Interviewer: What surface of the target does the binder cover?

Designer: An exposed strand edge, the neighbouring loops and a largely hydrophobic patch beside a helix. The target is the Bradyrhizobium RuvABC resolvasome endonuclease subunit, which cuts Holliday junctions. All structures and effects here are computed, not measured.

Interviewer: The target sequence is: MGILTIDIGTTTGWCMRANGATVSGSLDLSGDRHEGAGMRFVRFRAWLYEMHEKCPITGVFYEDVQAHKGHYAGQVYAGLRAVLMTFCELHNIPYAGVGVQKIKKFVTGKGNAGKGAVIAAVRKFGFSPADDNEADAIALLLYIEDGPLAAALL

The starting binder, a 64-residue minibinder, is: MSLEEQLEKAIEKGKTDPEGLKEIEEVTEKIAKEKGLKVKVYFKDLPRKYLPEILILVDFLINQ

This is the structural model for those sequences.
């Protein structure tokens, strides 16, 4: 049973909890000028399929971002999200978005916490993220496992 | 000895010894960093029967 949490973006943070192990990291989905504009979506799709093949994914949660700094960033987010949703639908994997403020409030106590506070909170839970994208994905996993959704399902 | 050889030894140790699991965590992070990848694995109360499945995933992640 594998729960995948994702902070979607040009650098995509991810976290996978399976059978008492946790694996986390970040995936570079920034564009290369020498490849077509759609190659980031091809690479993300391929990565999802390989993850699922190696360790079956039974649930996906993603950080639901309502506003972006620029039009392009919002378009990239929406495209990558569509790839993720398509992957989930094709494999009959349940998925849901979770609001950023809920995640931050759960792990730090403040819904508007800055990046440093989230990283510090995640480290207190015993993780060592290499960047803020990875930290956000881990924070989402902690919210899913120990937050209000877990309590409602018990 | 090479990081790959260290990983092989850590895996064999981890079949019976929790210290081997810590070594797997450390060596996989070193391999990932050497390749410019951001990947880290954490074991906590892992039933040993699941170790092979997780290692298959980790192998994919550090050889991207």
């Amino acid at each position: 049973m594998g729960i995948l949490t994702i902070d979607i973006g040009t650098t995509t943070g991810w976290c996978m909890r399976a059978n008492g192990a946790t694996v986390s990291g970040s995936l570079d989905l920034s564009g290369d000028r020498h490849e077509g504009a759609g190659m980031r979506f091809v690479r993300f799709r391929a990565w999802l399929y390989e993850m699922h093949e190696k360790c079956p994914i039974t649930g996906v949660f993603y950080e639901d971002v309502q506003a972006h700094k620029g039009h392009y960033a919002g378009q990239v987010y929406a495209g990558l999200r569509a790839v993720l949703m398509t992957f989930c639908e094709l494999h009959n994997i349940p998925y849901a978005g979770v609001g950023v403020q809920k995640i931050k409030k759960f792990v730090t106590g403040k819904g508007n916490a800055g990046k440093g506070a989230v990283i510090a909170a995640v480290r207190k839970f015993g993780f060592s993220p290499a960047d803020d994208n990875e930290a956000d994905a881990i924070a989402l996993l902690l919210y899913i496992e120990d937050g209000p959704l877990a309590a409602a399902l018990l | 000895m090479s990081l790959e050889e260290q990983l092989e030894k850590a895996i064999e140790k981890g079949k019976t010894d929790p210290e081997g699991l810590k070594e797997i965590e450390e060596v996989t992070e070193k391999i990932a960093k050497e390749k410019g990848l951001k990947v880290k694995v954490y074991f906590k109360d892992l039933p040993r029967k699941y170790l092979p499945e997780i290692l298959i995933l980790v192998d994919f992640l550090i050889n991207q």

How do they meet?

Designer: The binder's strand pairs with the target's from Thr22 to Ser26, and its third helix lies against the target's Trp47, Met51 and Lys54. Each design is compared with the parent sequence, the best so far.

Interviewer: Does mutating valine 39 to threonine and glutamine 64 to asparagine leave binding unchanged?

Designer: No, predicted binding falls sharply, with no reliable pose. The parent's Val39, on the strand, only grazes the target's Trp14 and Val23, and its terminal Gln64 grazes Trp47. Such light contacts don't explain the loss.

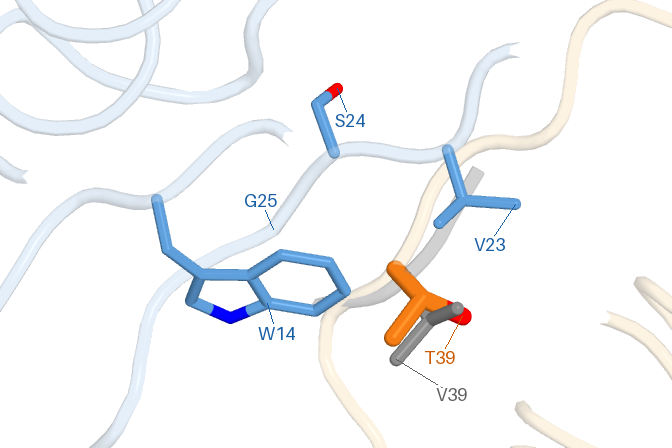
Valine 39 to threonine near the target's Trp14 and Val23, with the old side chain gray, the new orange and target residues blue. In every panel, a dashed line is a polar contact in that particular model; the text follows the consensus of the predictions, so the two can differ.

Interviewer: Is isoleucine 54 to threonine a help, a hindrance or neither?

Designer: A predicted hindrance. The binder's Ile54, in the third helix, rests against the target's Ala18 and Ala21. Threonine merely brushes Ala21, probably being too small and polar to cover them.

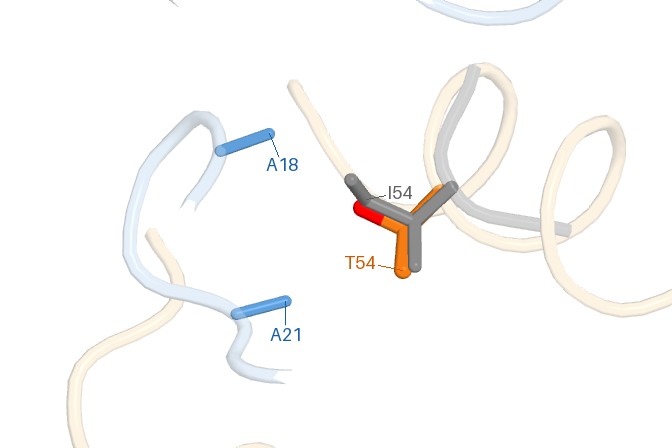
Isoleucine 54 to threonine beside the target's Ala18 and Ala21.

Interviewer: Does leucine 46 to isoleucine leave affinity intact?

Designer: Yes, predicted affinity is about the same. Both isomers lie against the target's Gly20 from the loop after the binder's strand. The parent keeps leucine.

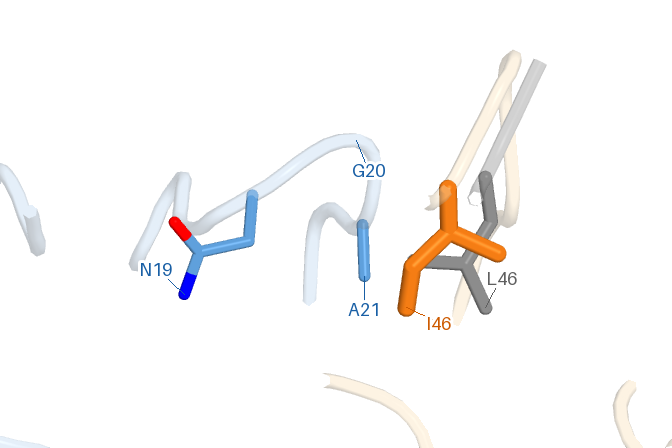
Leucine 46 to isoleucine near the target's Gly20.

Interviewer: Is phenylalanine 43 to threonine an upgrade or a downgrade?

Designer: A predicted downgrade, with no dependable pose. Phe43 ends the binder's strand and covers the target's Ala21, so that spot may need a larger nonpolar group.

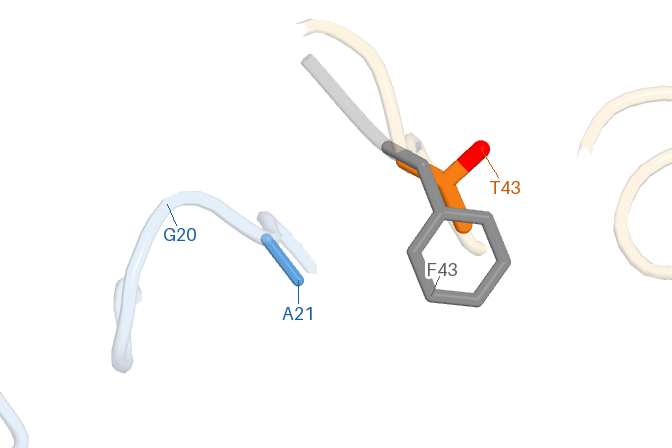
Phenylalanine 43 to threonine by the target's Gly20 and Ala21.

Interviewer: Does lysine 38 to serine leave binding unchanged?

Designer: No, predicted binding goes up, and this becomes the parent. The strand's Lys38 touches the target's Ala130 and forms a salt bridge with Asp131. Serine gives those up but keeps the backbone pairing with Ser26, adds a hydrogen bond to that backbone and nestles against Gly25. A close fit may matter more here than the charge pair.

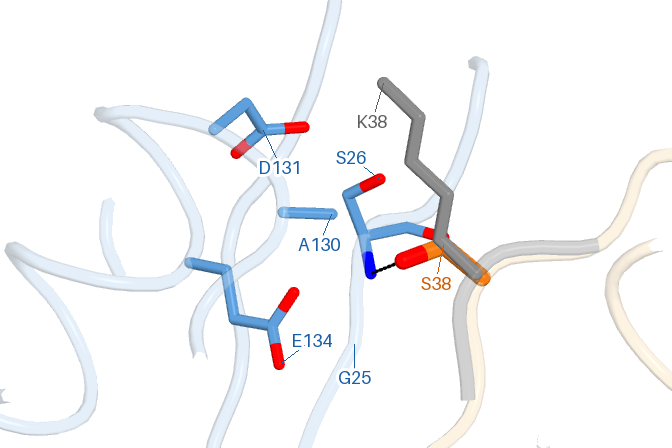
Lysine 38 to serine with the target's Gly25, Ser26 and Asp131.

Interviewer: What is your verdict on tyrosine 42 to glutamine?

Designer: A major predicted hindrance, leaving the pose uncertain. The strand's Tyr42 lies against the target's Thr22 and Phe127 and hydrogen-bonds to the Ser128 backbone. Glutamine presumably cannot reproduce that combination of ring and polar tip.

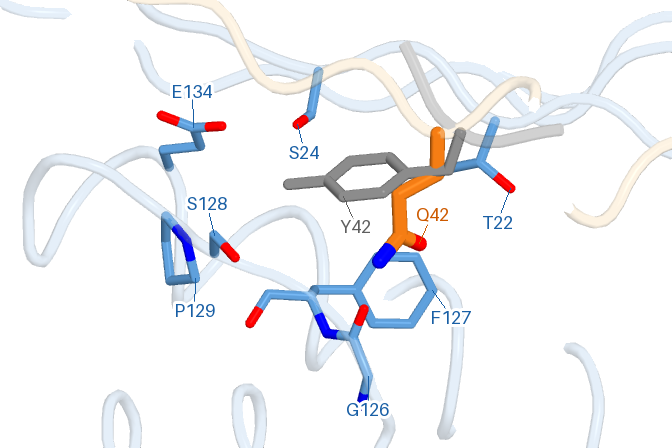
Tyrosine 42 to glutamine, overlaid on the parent's pose, near the target's Thr22, Phe127 and Ser128.

Interviewer: Is affinity intact with leucine 46 to phenylalanine?

Designer: Predicted affinity actually increases, and the mutation is kept. Leucine meets only the target's Gly20, whereas the ring spans Asn19, Gly20 and Ala21. A flat side chain plausibly suits this exposed backbone.

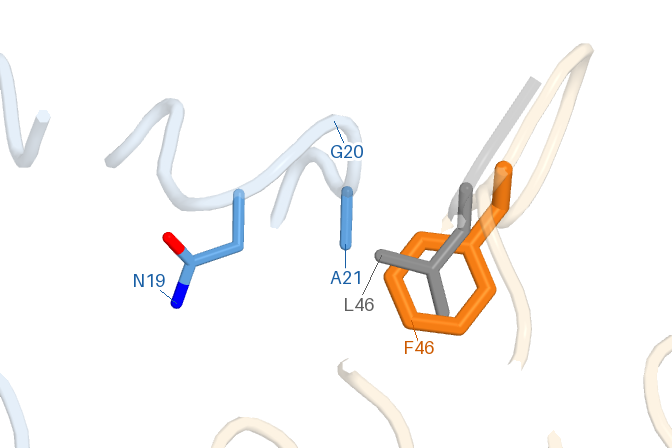
Leucine 46 to phenylalanine by the target's Asn19, Gly20 and Ala21.

Interviewer: Upgrade or downgrade: tyrosine 50 to histidine with leucine 57 to phenylalanine?

Designer: A steep predicted downgrade. Both are in the third helix. Histidine retains tyrosine's contact with the target's Asn19. Phe57 adds Met16, Val23 and Lys54 to leucine's Met51 and Cys55, but the binder's Ile56, Phe60 and Leu61 each lose a contact. Crowding is possible, though this pair cannot assign blame.

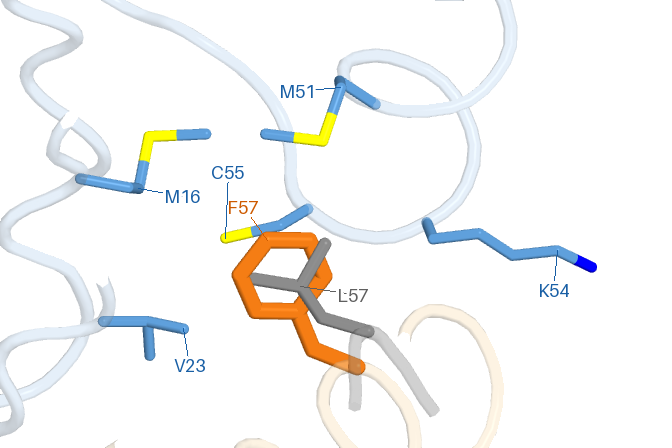
Leucine 57 to phenylalanine among the target's Met16, Val23, Met51 and Cys55.

Interviewer: Do tyrosine 42 to phenylalanine and lysine 44 to proline leave binding unchanged?

Designer: No, predicted binding plunges, and no convincing pose emerges. Phenylalanine lacks the hydroxyl that reaches the target's Ser128, while proline restricts the binder's loop beside the target's Gly20. Either could matter.

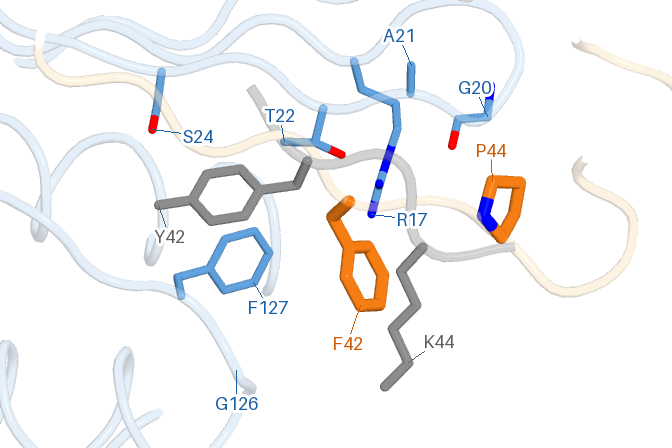
Tyrosine 42 to phenylalanine and lysine 44 to proline near the target's Gly20, Thr22 and Phe127.

Interviewer: Do leucine 37 to phenylalanine and proline 52 to glutamate help or hinder?

Designer: They help in the prediction, and both join the parent. Neither position, in a loop and the third helix respectively, steadily touches the target before or after, and the binder's Ser38 even loses some contacts. The interface doesn't explain the gain.

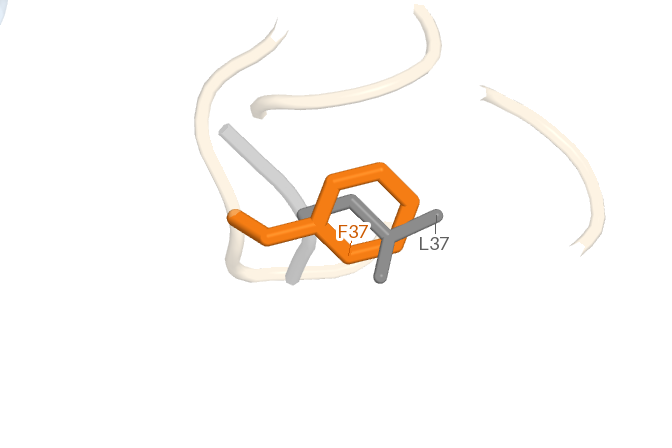
Leucine 37 to phenylalanine, with no target residue close enough to draw.

Interviewer: Does affinity survive phenylalanine 46 to glutamine with glutamate 53 to leucine?

Designer: No, predicted affinity drops heavily, without a trustworthy pose. The pair removes the ring over the target's Gly20 and Ala21 and the helix side chain that hydrogen-bonds to its Asn19. Their effects cannot be separated.

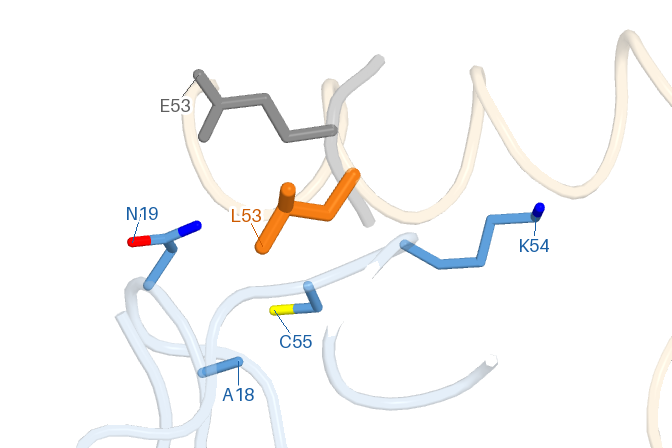
Glutamate 53 to leucine, overlaid on the parent's pose, near the target's Asn19 and Lys54.

Interviewer: Is leucine 57 to phenylalanine alone an upgrade or a downgrade?

Designer: A large predicted downgrade. The ring again touches more of the target, while the binder's Ile56, Phe60 and Leu61 lose the target's Lys54, Trp47 and Met51 respectively. This mutation suffices, probably by wedging the helix out of position.

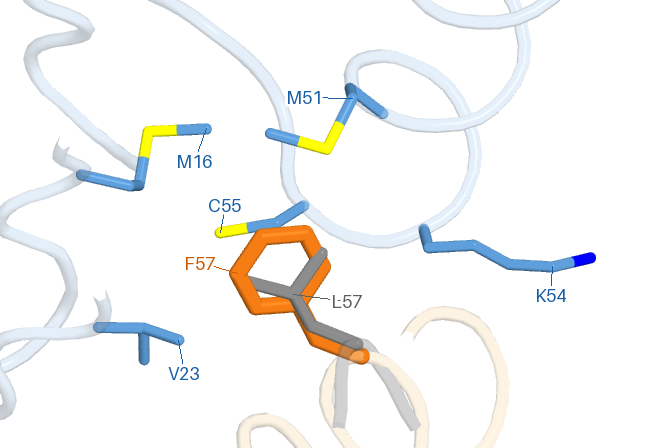
Leucine 57 to phenylalanine near the target's Met51, Lys54 and Cys55.

Interviewer: Is binding unchanged by tyrosine 42 to phenylalanine alone?

Designer: No, predicted binding goes far down. Backbone pairing with the target's Thr22 and ring contact with Phe127 remain, but the Ser128 hydrogen bond and packing against Thr22 disappear. The hydroxyl seems to anchor the ring.

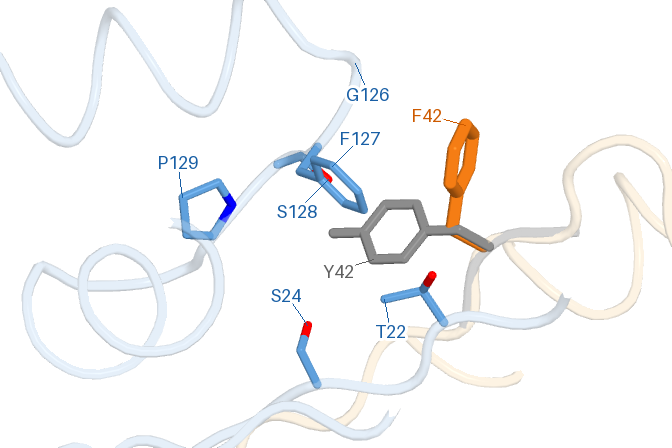
Tyrosine 42 to phenylalanine beside the target's Thr22, Phe127 and Ser128.

Interviewer: Your verdict on aspartate 17 to serine with leucine 57 to phenylalanine?

Designer: A severe predicted hindrance. Binder loop position 17 has no lasting target contact either way, and Phe57 brings the same losses along the helix. Serine offers no rescue.

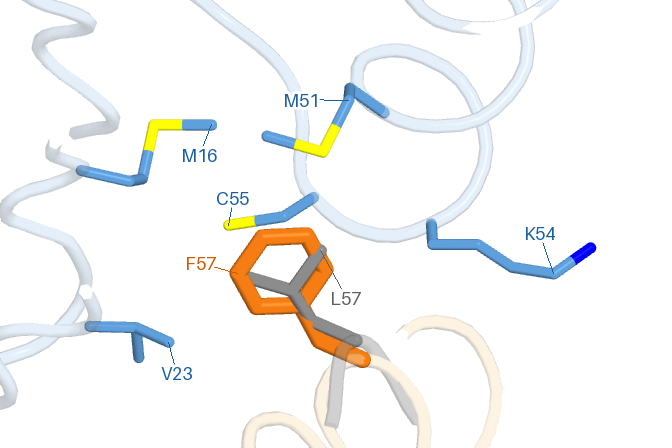
Leucine 57 to phenylalanine by the target's Met16, Val23 and Met51.

Interviewer: Do valine 39 to isoleucine and glutamate 53 to lysine leave affinity intact?

Designer: No, predicted affinity falls a long way. Ile39 now presses against the target's Trp14. Lys53 loses glutamate's hydrogen bond to the target's Asn19 and brings positive charge near its Lys54. Either change might be responsible.

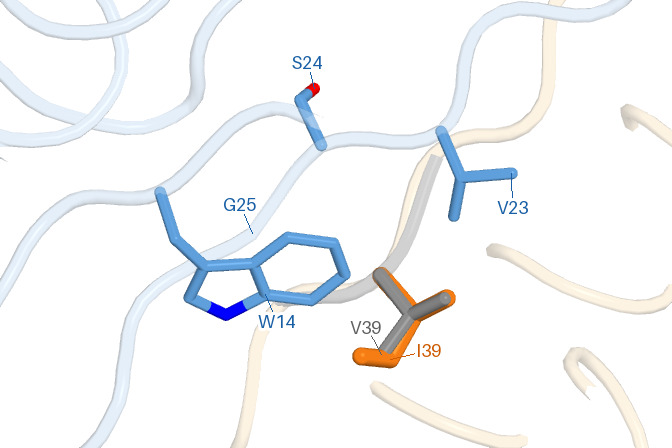
Valine 39 to isoleucine beside the target's Trp14 and Val23.

Interviewer: Upgrade or downgrade: serine 38 to histidine with lysine 40 to leucine?

Designer: A big predicted downgrade, with the pose unresolved. In the parent's strand, Ser38 hydrogen-bonds to the target's Glu134 and Lys40 to its Ser128 backbone. Histidine may be too bulky, and leucine's side chain cannot hydrogen-bond.

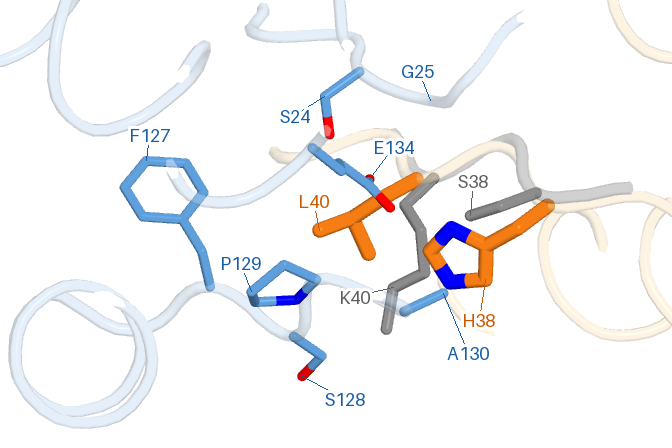
Serine 38 to histidine and lysine 40 to leucine near the target's Ser128 and Glu134.

Interviewer: Do threonine 16 to aspartate and lysine 44 to aspartate leave binding unchanged?

Designer: No, predicted binding rises, and both enter the parent. Position 16, in the first helix, makes no steady target contact. Lys44 only skims the target's Gly20, whereas Asp44 hydrogen-bonds to it through backbone and side chain. The binder's Pro47 also meets Gly20, while Phe46 loses its contacts and Glu53 its bond to Asn19. The reseated loop may explain the gain, but neither mutation is isolated.

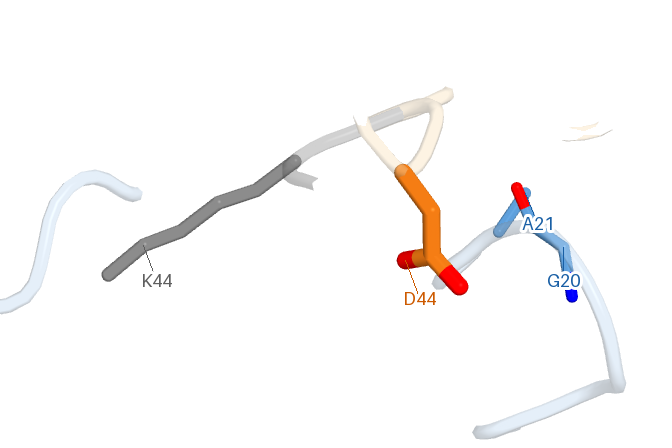
Lysine 44 to aspartate beside the target's Gly20 and Ala21.

Interviewer: Do tyrosine 42 to tryptophan and aspartate 44 to glutamate help or hinder?

Designer: They hinder greatly in the prediction. Tryptophan retains the packing but loses hydrogen bonding to the target's Ser128. Glutamate gains a salt bridge with the target's Arg17, but approaches its like-charged Glu145 and loses the side-chain bond to Gly20. Both could contribute.

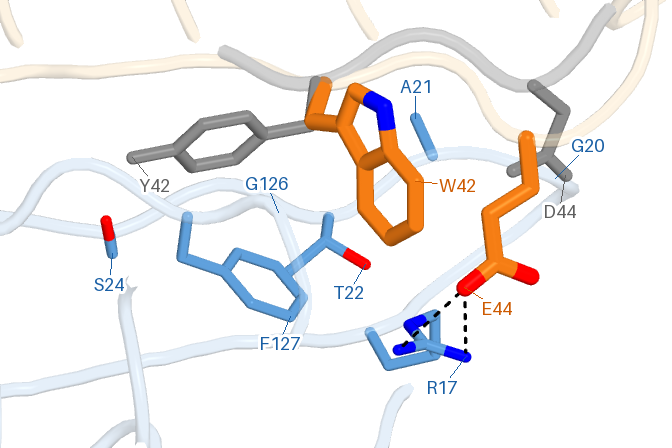
Tyrosine 42 to tryptophan and aspartate 44 to glutamate near the target's Arg17, Gly20 and Phe127.

Interviewer: Which design is best overall?

Designer: The one carrying Asp16, Phe37, Ser38, Asp44, Phe46 and Glu52. It has a confident modelled interface and is predicted to bind far better than the start.

Its sequence is: MSLEEQLEKAIEKGKDDPEGLKEIEEVTEKIAKEKGFSVKVYFDDFPRKYLEEILILVDFLINQ

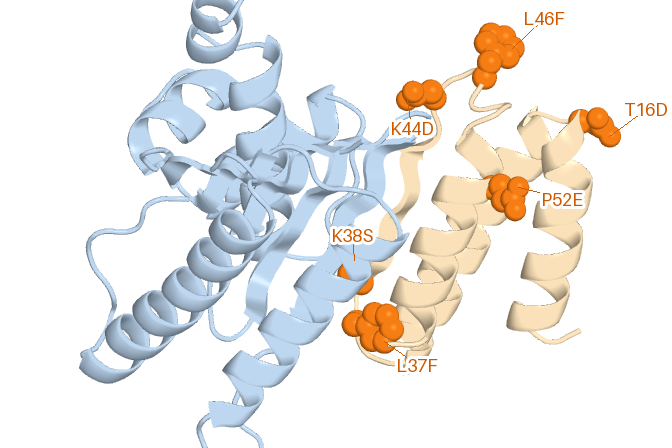
The final complex, with the target pale blue, the binder pale orange and side chains differing from the start as orange spheres.

Interviewer: What does this target want from a binder?

Designer: The predictions favor a strand paired with the target's edge, carrying a small polar Ser38, a hydrogen-bonding Lys40 and especially Tyr42, whose ring and hydroxyl meet the target's Phe127 and Ser128. They favor the binder's hydrophobic Phe43 and Ile54 over the target's Ala21. In the binder's loop they favor aromatic Phe46, although its contacts do not persist, and tentatively a short Asp44 against the target's Gly20.

On the helix, they favor Leu57, which lets Phe60 and Leu61 settle against the target's Trp47 and Met51. They disfavor phenylalanine at binder position 57, threonine at 43 or 54, and every tested replacement of Tyr42. Changes at 39, 40 and 53 fare badly too, but appear only in pairs. Extra contacts or a salt bridge are no guarantee of better predicted binding when the surrounding fit suffers.